Reshaping a nanobody against a Desulfovibrionaceae methyltransferase family protein

The target, a methyltransferase family protein from Desulfovibrionaceae or possibly one domain of it: MKDWFYNEFKQVGVDYTDKTSADHYDVQMDFRDYDEEVKRFVDRLAPADTRTMTAIDLGCGTGAFSVHAARYFRTILAVDVSREMQSIAEAKAREAGIANIEFHRGGFLGFRPAEPADVVTTKWALHHLPDYWKQAALLNVNRMLKPGGFFCLTDVIFPFDPDFEVSVQSLLDGLARDHGQEFADETALHIREEYSTFDWVITGMLERAGFKILEADTASALTTEYLCAKIETPG

The starting binder, a 113-residue nanobody: DVQLQASGGGSVQAGGSLRLSCVASQNVFGDYVAGWYRQVPGSQRERVALIVNDRIYYAGSVEGRFTISRDNAKNSIYLQMNNLKPEDSAVYYCRALSSNDYWGQGTQVTVSS

The site spans a target helix end and loop at R44 to A48, a stretch from P147 to F150, strand residues K212 to E215, and A229 to I231. It offers nonpolar side chains, exposed backbone and the acids D118 and E215. Numbering is sequential along each chain, with no antibody scheme. All structures and outcomes here are computed; none are measured. Each mutant is built from, and compared with, the best design so far, called the baseline.

Problem: Suppose someone swaps in Y32->H. Is that an upgrade for binding?

Solution: Yes, a predicted upgrade. In the binder's CDR1, tyrosine rests against target K212 and I231, while the smaller, more polar histidine only grazes them. Lighter contact does not explain the gain. H32 joins the baseline.

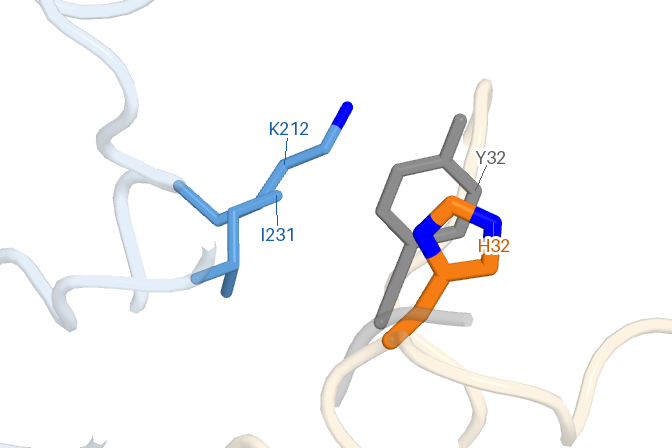
Y32->H beside target K212 and I231, with the old side chain gray, the new one orange and target residues blue. Dashes in these pictures mark polar contacts in a single prediction; a bond that most other predictions lack is treated as absent in the text.

Problem: Say we engineer Y57->M into the binder. Gain, loss, or no real change?

Solution: A predicted loss. This CDR2 tyrosine lies against target P47, A48, M53 and F150 and hydrogen-bonds to the G148 backbone. Methionine keeps only P47 and F150, although binder R47 gains contact with target R44. The broad ring and its hydroxyl are probably both missed, and Y57 stays.

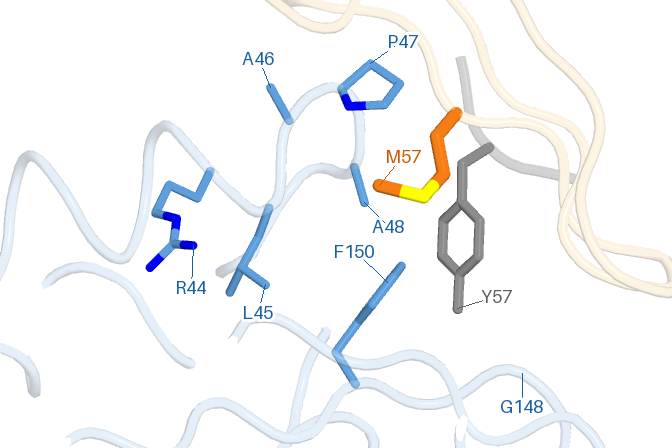
Y57->M with target P47, A48, G148 and F150.

Problem: Would you keep the Y57->I mutant or drop it?

Solution: Drop it; modelled binding suffers badly. Of tyrosine's target partners, the short, branched isoleucine reaches only P47. Binder V52 also loses target G148, and binder R55 loses its salt bridge to target D118, suggesting that tyrosine helps seat the whole of CDR2.

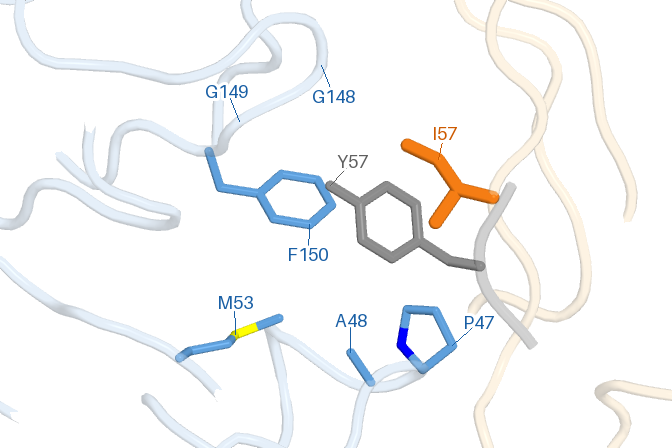
Y57->I with target P47, A48, M53, G148 and F150.

Problem: Does V52->S + S98->G make this a better binder?

Solution: No, it is predicted to be far worse. In the baseline, binder V52 sits against target G148 and A229, and the backbone of S98 in CDR3 hydrogen-bonds to target K212. The mutant has no reliable placement on the target. Serine may spoil a nonpolar contact and glycine may loosen the loop, but their effects cannot be separated. Neither is kept.

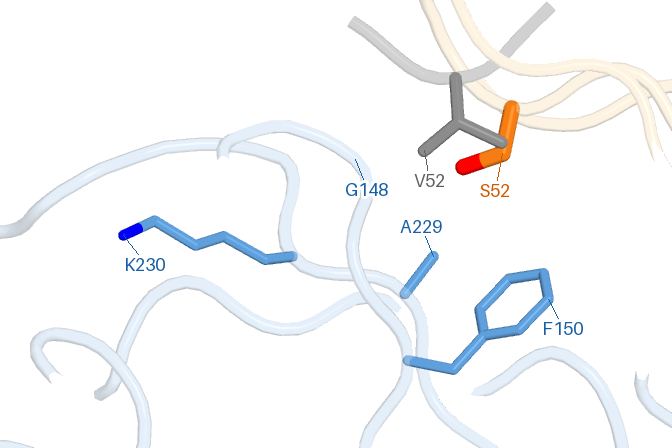
V52->S with target G148, F150, A229 and K230.

Problem: Suppose we swap in R55->L. Is that an upgrade?

Solution: No, a large predicted downgrade. This CDR2 arginine forms a salt bridge with target D118 and leans on target G148. With leucine, no dependable binding arrangement emerges, plausibly because a neutral side chain cannot pair with the acid. R55 stays.

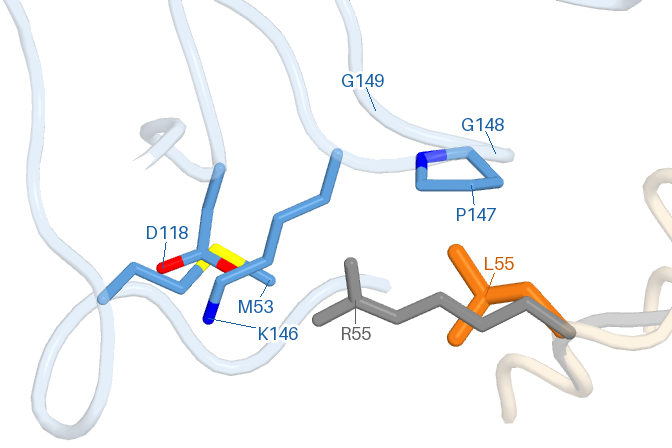
R55->L laid onto the baseline's pose, with target D118, P147 and G148.

Problem: Say we introduce N53->V. Gain, loss, or no real change?

Solution: A computed gain. Both side chains at this CDR2 position contact target I231. Valine replaces a polar amide with a compact hydrocarbon, which probably suits an isoleucine neighbour better. V53 joins H32 in the baseline.

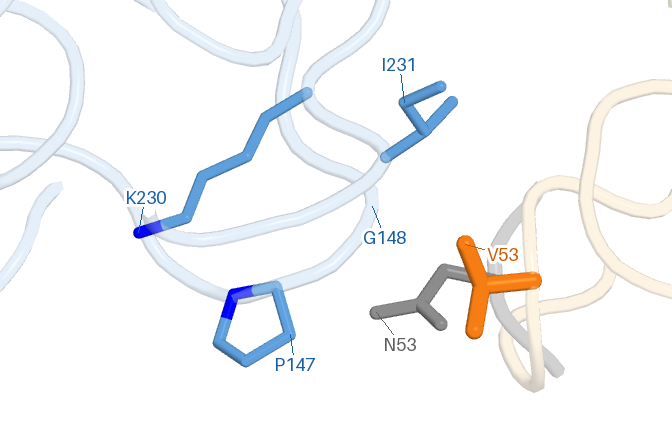
N53->V with target P147, G148, K230 and I231.

Problem: Would you keep R55->Y or drop it?

Solution: Drop it; predicted binding suffers. Tyrosine lies against target P147 and G148 but gives up the D118 salt bridge. Other contacts rearrange: binder Y58 and E63 pick up target A48, binder Y57 trades target A48 for A46, and binder R47 loses target A46 and P47. The new contacts apparently fail to repay these losses.

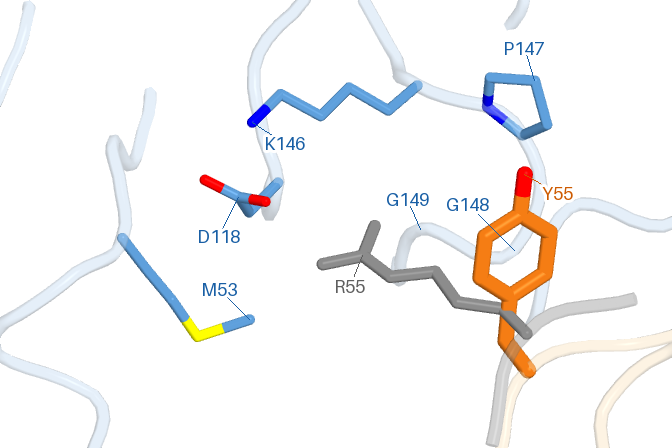
R55->Y with target D118, P147 and G148.

Problem: Does V52->M improve the binder?

Solution: No, it is expected to bind much less well. Valine fits against target G148 and A229, whereas the methionine mutant cannot be placed with confidence. Both residues are nonpolar, so the longer chain may simply lack room. V52 stays.

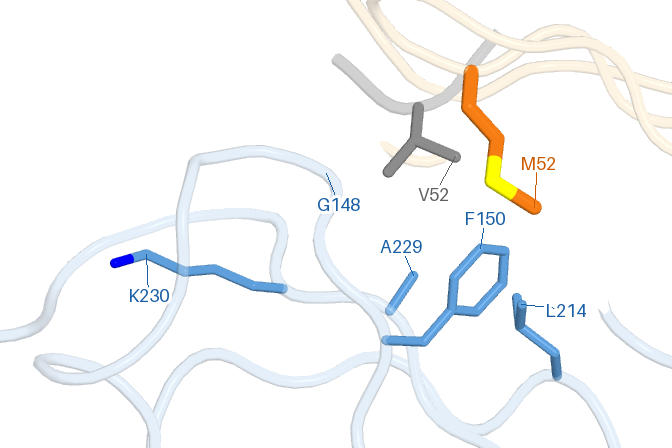
V52->M with target G148, F150, L214 and A229.

Problem: Suppose someone swaps in H32->M + Y57->W. Is that an upgrade?

Solution: No, a steep predicted downgrade. Binder H32 now rests on target K212 and I231, and methionine does likewise. Tryptophan keeps target P47 but leaves A48, F150 and G148, instead lying against R44 and hydrogen-bonding to the R44 and L45 backbone. Binder R47 loses target A46 and P47. The redirected ring is a plausible cause, though neither change is tested alone. Both are discarded.

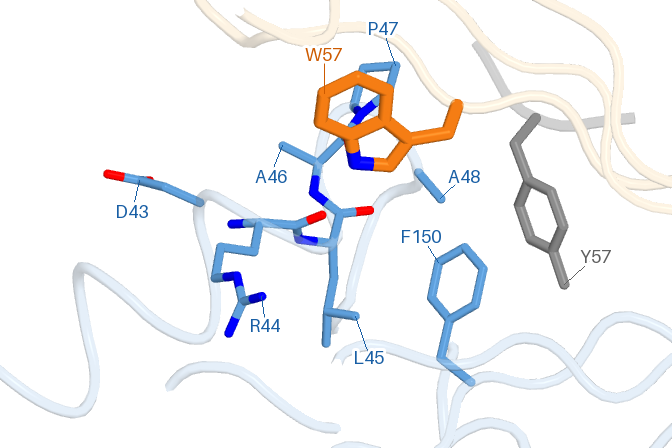
Y57->W with target R44, L45, P47 and F150.

Problem: Say we engineer in D31->E. Gain, loss, or no real change?

Solution: No real change is predicted. Neither acid at this CDR1 position makes lasting contact with the target, so an extra methylene with the same charge has little to act on. The baseline keeps D31.

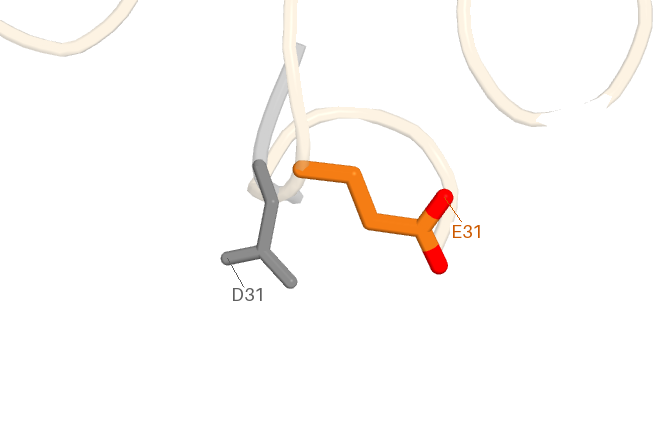
D31->E, with no target residue close enough to be drawn.

Problem: Would you keep the R55->N mutant or drop it?

Solution: Drop it; computed binding weakens. Asparagine hydrogen-bonds to the backbone of target P147 but loses the D118 salt bridge and the G148 contact. Leucine, tyrosine and asparagine all fall short here, which points to a need for arginine's charge and reach.

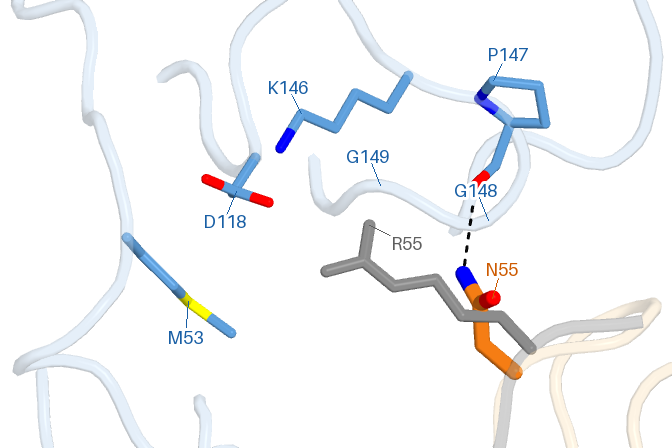
R55->N with target D118, P147 and G148.

Problem: Does L97->A make this a better binder?

Solution: No, a worse one in the prediction. The CDR3 leucine covers target K212 and L214, while alanine reaches only K212, and the nanobody shifts. Binder H32 and Y37 gain hydrogen bonds to the backbone of target I231 and L214, respectively. However, binder V53 leaves target I231, and binder R47 gives up target A46 and P47 while pressing against E215. Leucine's bulk seems to hold the binder in position, and it stays.

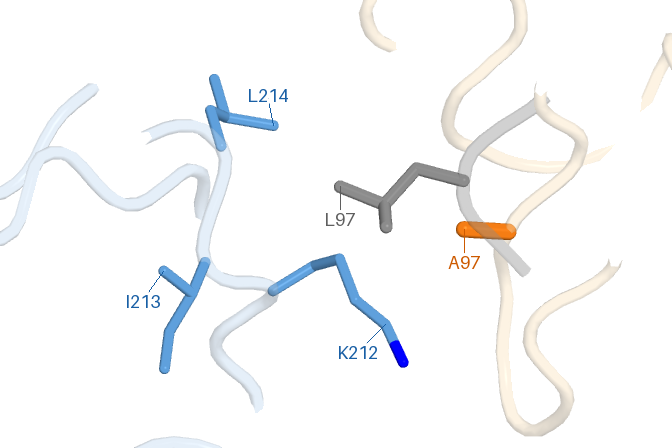
L97->A with target K212, I213 and L214.

Problem: Suppose we swap in S99->E. Is that an upgrade?

Solution: No, the prediction is more of a wash. Glutamate could in principle pair with target K212, but like serine at this CDR3 position, it only brushes the lysine. A nearby opposite charge does not guarantee a salt bridge. S99 stays.

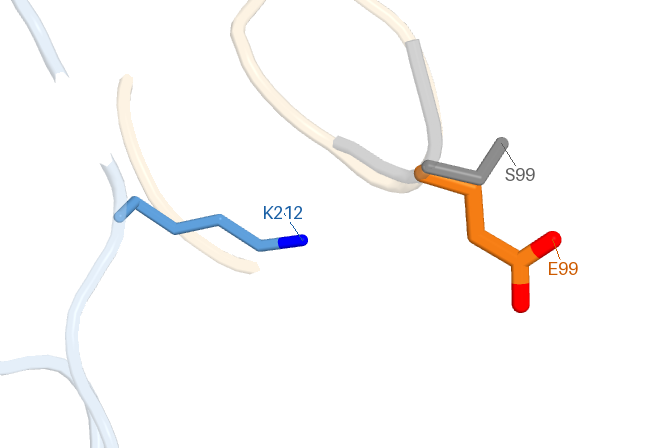
S99->E with target K212.

Problem: Say we introduce H32->V + Y57->K. Gain, loss, or no real change?

Solution: A large predicted loss. The binder gives up the histidine that meets target K212 and I231, along with the tyrosine that spans target P47, A48, F150 and G148. No trustworthy pose results. Lysine's charge seems ill suited to that mostly nonpolar patch, but valine may share the blame. The baseline stands.

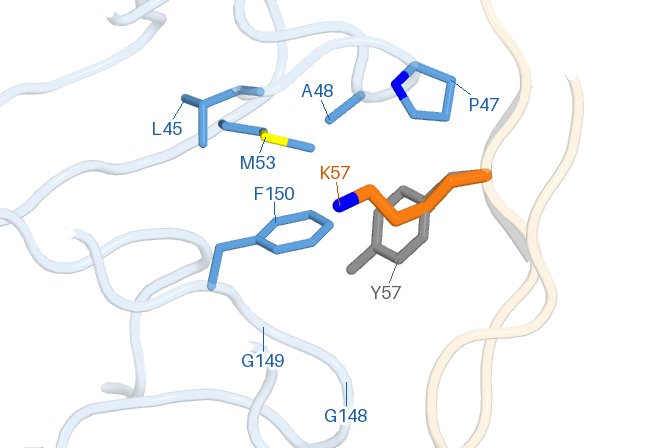
Y57->K laid onto the baseline's pose, with target P47, A48, G148 and F150.

Problem: Would you keep H32->L or drop it?

Solution: Drop it; predicted binding falls sharply. Histidine lies against target K212 and I231, whereas leucine only skims I231, although binder Y57 gains target M53. Since histidine also outdoes tyrosine, a small, flat, polar ring may fit here better than a more hydrophobic group.

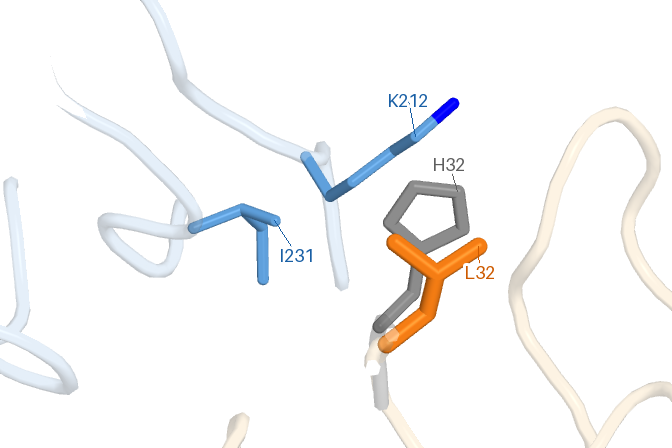
H32->L with target K212 and I231.

Problem: Does V33->L + S99->K improve the binder?

Solution: No, modelled binding is far worse. Leucine in CDR1 contacts target L214 as valine does, and lysine, like serine, hardly meets target K212. Farther away, binder R47 loses target A46 and P47 and binder Y57 loses target A48, while binder A59 and E63 pick up target A46 and A48. Crowding at L214 or repulsion from K212 on the target could be responsible, and the pair cannot tell us which. Neither change is kept.

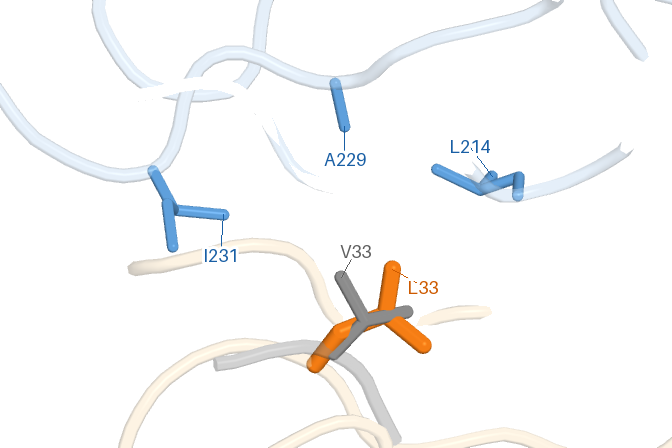
V33->L with target L214, A229 and I231.

Problem: Suppose someone swaps in D54->E + Y58->A. Is that an upgrade?

Solution: Yes, a predicted upgrade. Both changes lie in CDR2. Neither acid at position 54 holds a steady target contact, and at 58, tyrosine's faint touch on target P47 and A48 becomes alanine's faint touch on P47. Binder Y57 gains target M53, so trimming its neighbour may let it settle, but neither change can be credited alone. Both are carried forward.

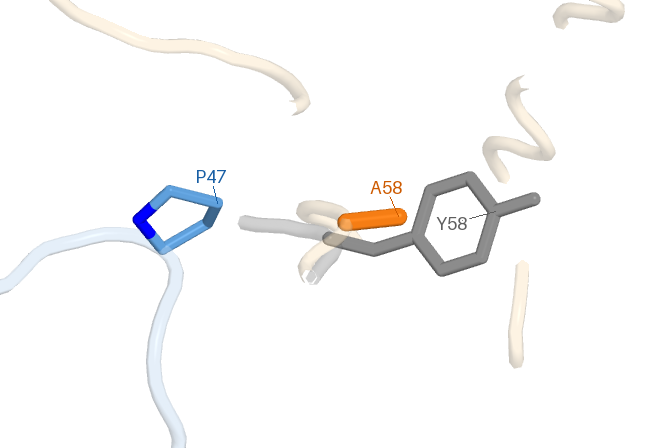
Y58->A with target P47.

The best design overall carries Y32->H + N53->V + D54->E + Y58->A. It is predicted to bind far better than the start, with a confidently modelled interface.

Its sequence: DVQLQASGGGSVQAGGSLRLSCVASQNVFGDHVAGWYRQVPGSQRERVALIVVERIYAAGSVEGRFTISRDNAKNSIYLQMNNLKPEDSAVYYCRALSSNDYWGQGTQVTVSS

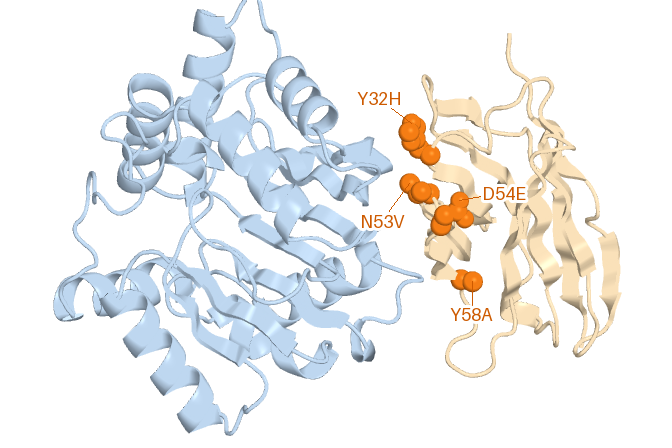
The final complex, with the target pale blue, the binder pale orange and the side chains that differ from the start as orange spheres.

For this target, the predictions favor a binder anchored through CDR2. They prefer tyrosine at 57 to cover the target's P47 and F150 patch and bond to the G148 backbone, arginine at 55 to reach target D118, and compact valines at 52 and 53 against target G148, A229 and I231. Elsewhere they favor histidine at 32 beside target I231 and leucine at 97 across target K212 and L214. Glutamate at 54 and alanine at 58 are supported only as a pair.

The rest of the modelled interface includes binder V33 on target K212 and L214, binder L50 on target F150, and hydrogen bonds from binder R95 and S98 to target L214 and K212. The binder's framework R47 bonds to the target backbone at R44 and A46 and forms a salt bridge with E215, though its importance is untested.

The predictions argue against removing the charge at binder position 55, replacing the tyrosine at 57, lengthening 52, shrinking 97 or putting leucine at 32. They show little to gain from glutamate at the peripheral positions 31 and 99.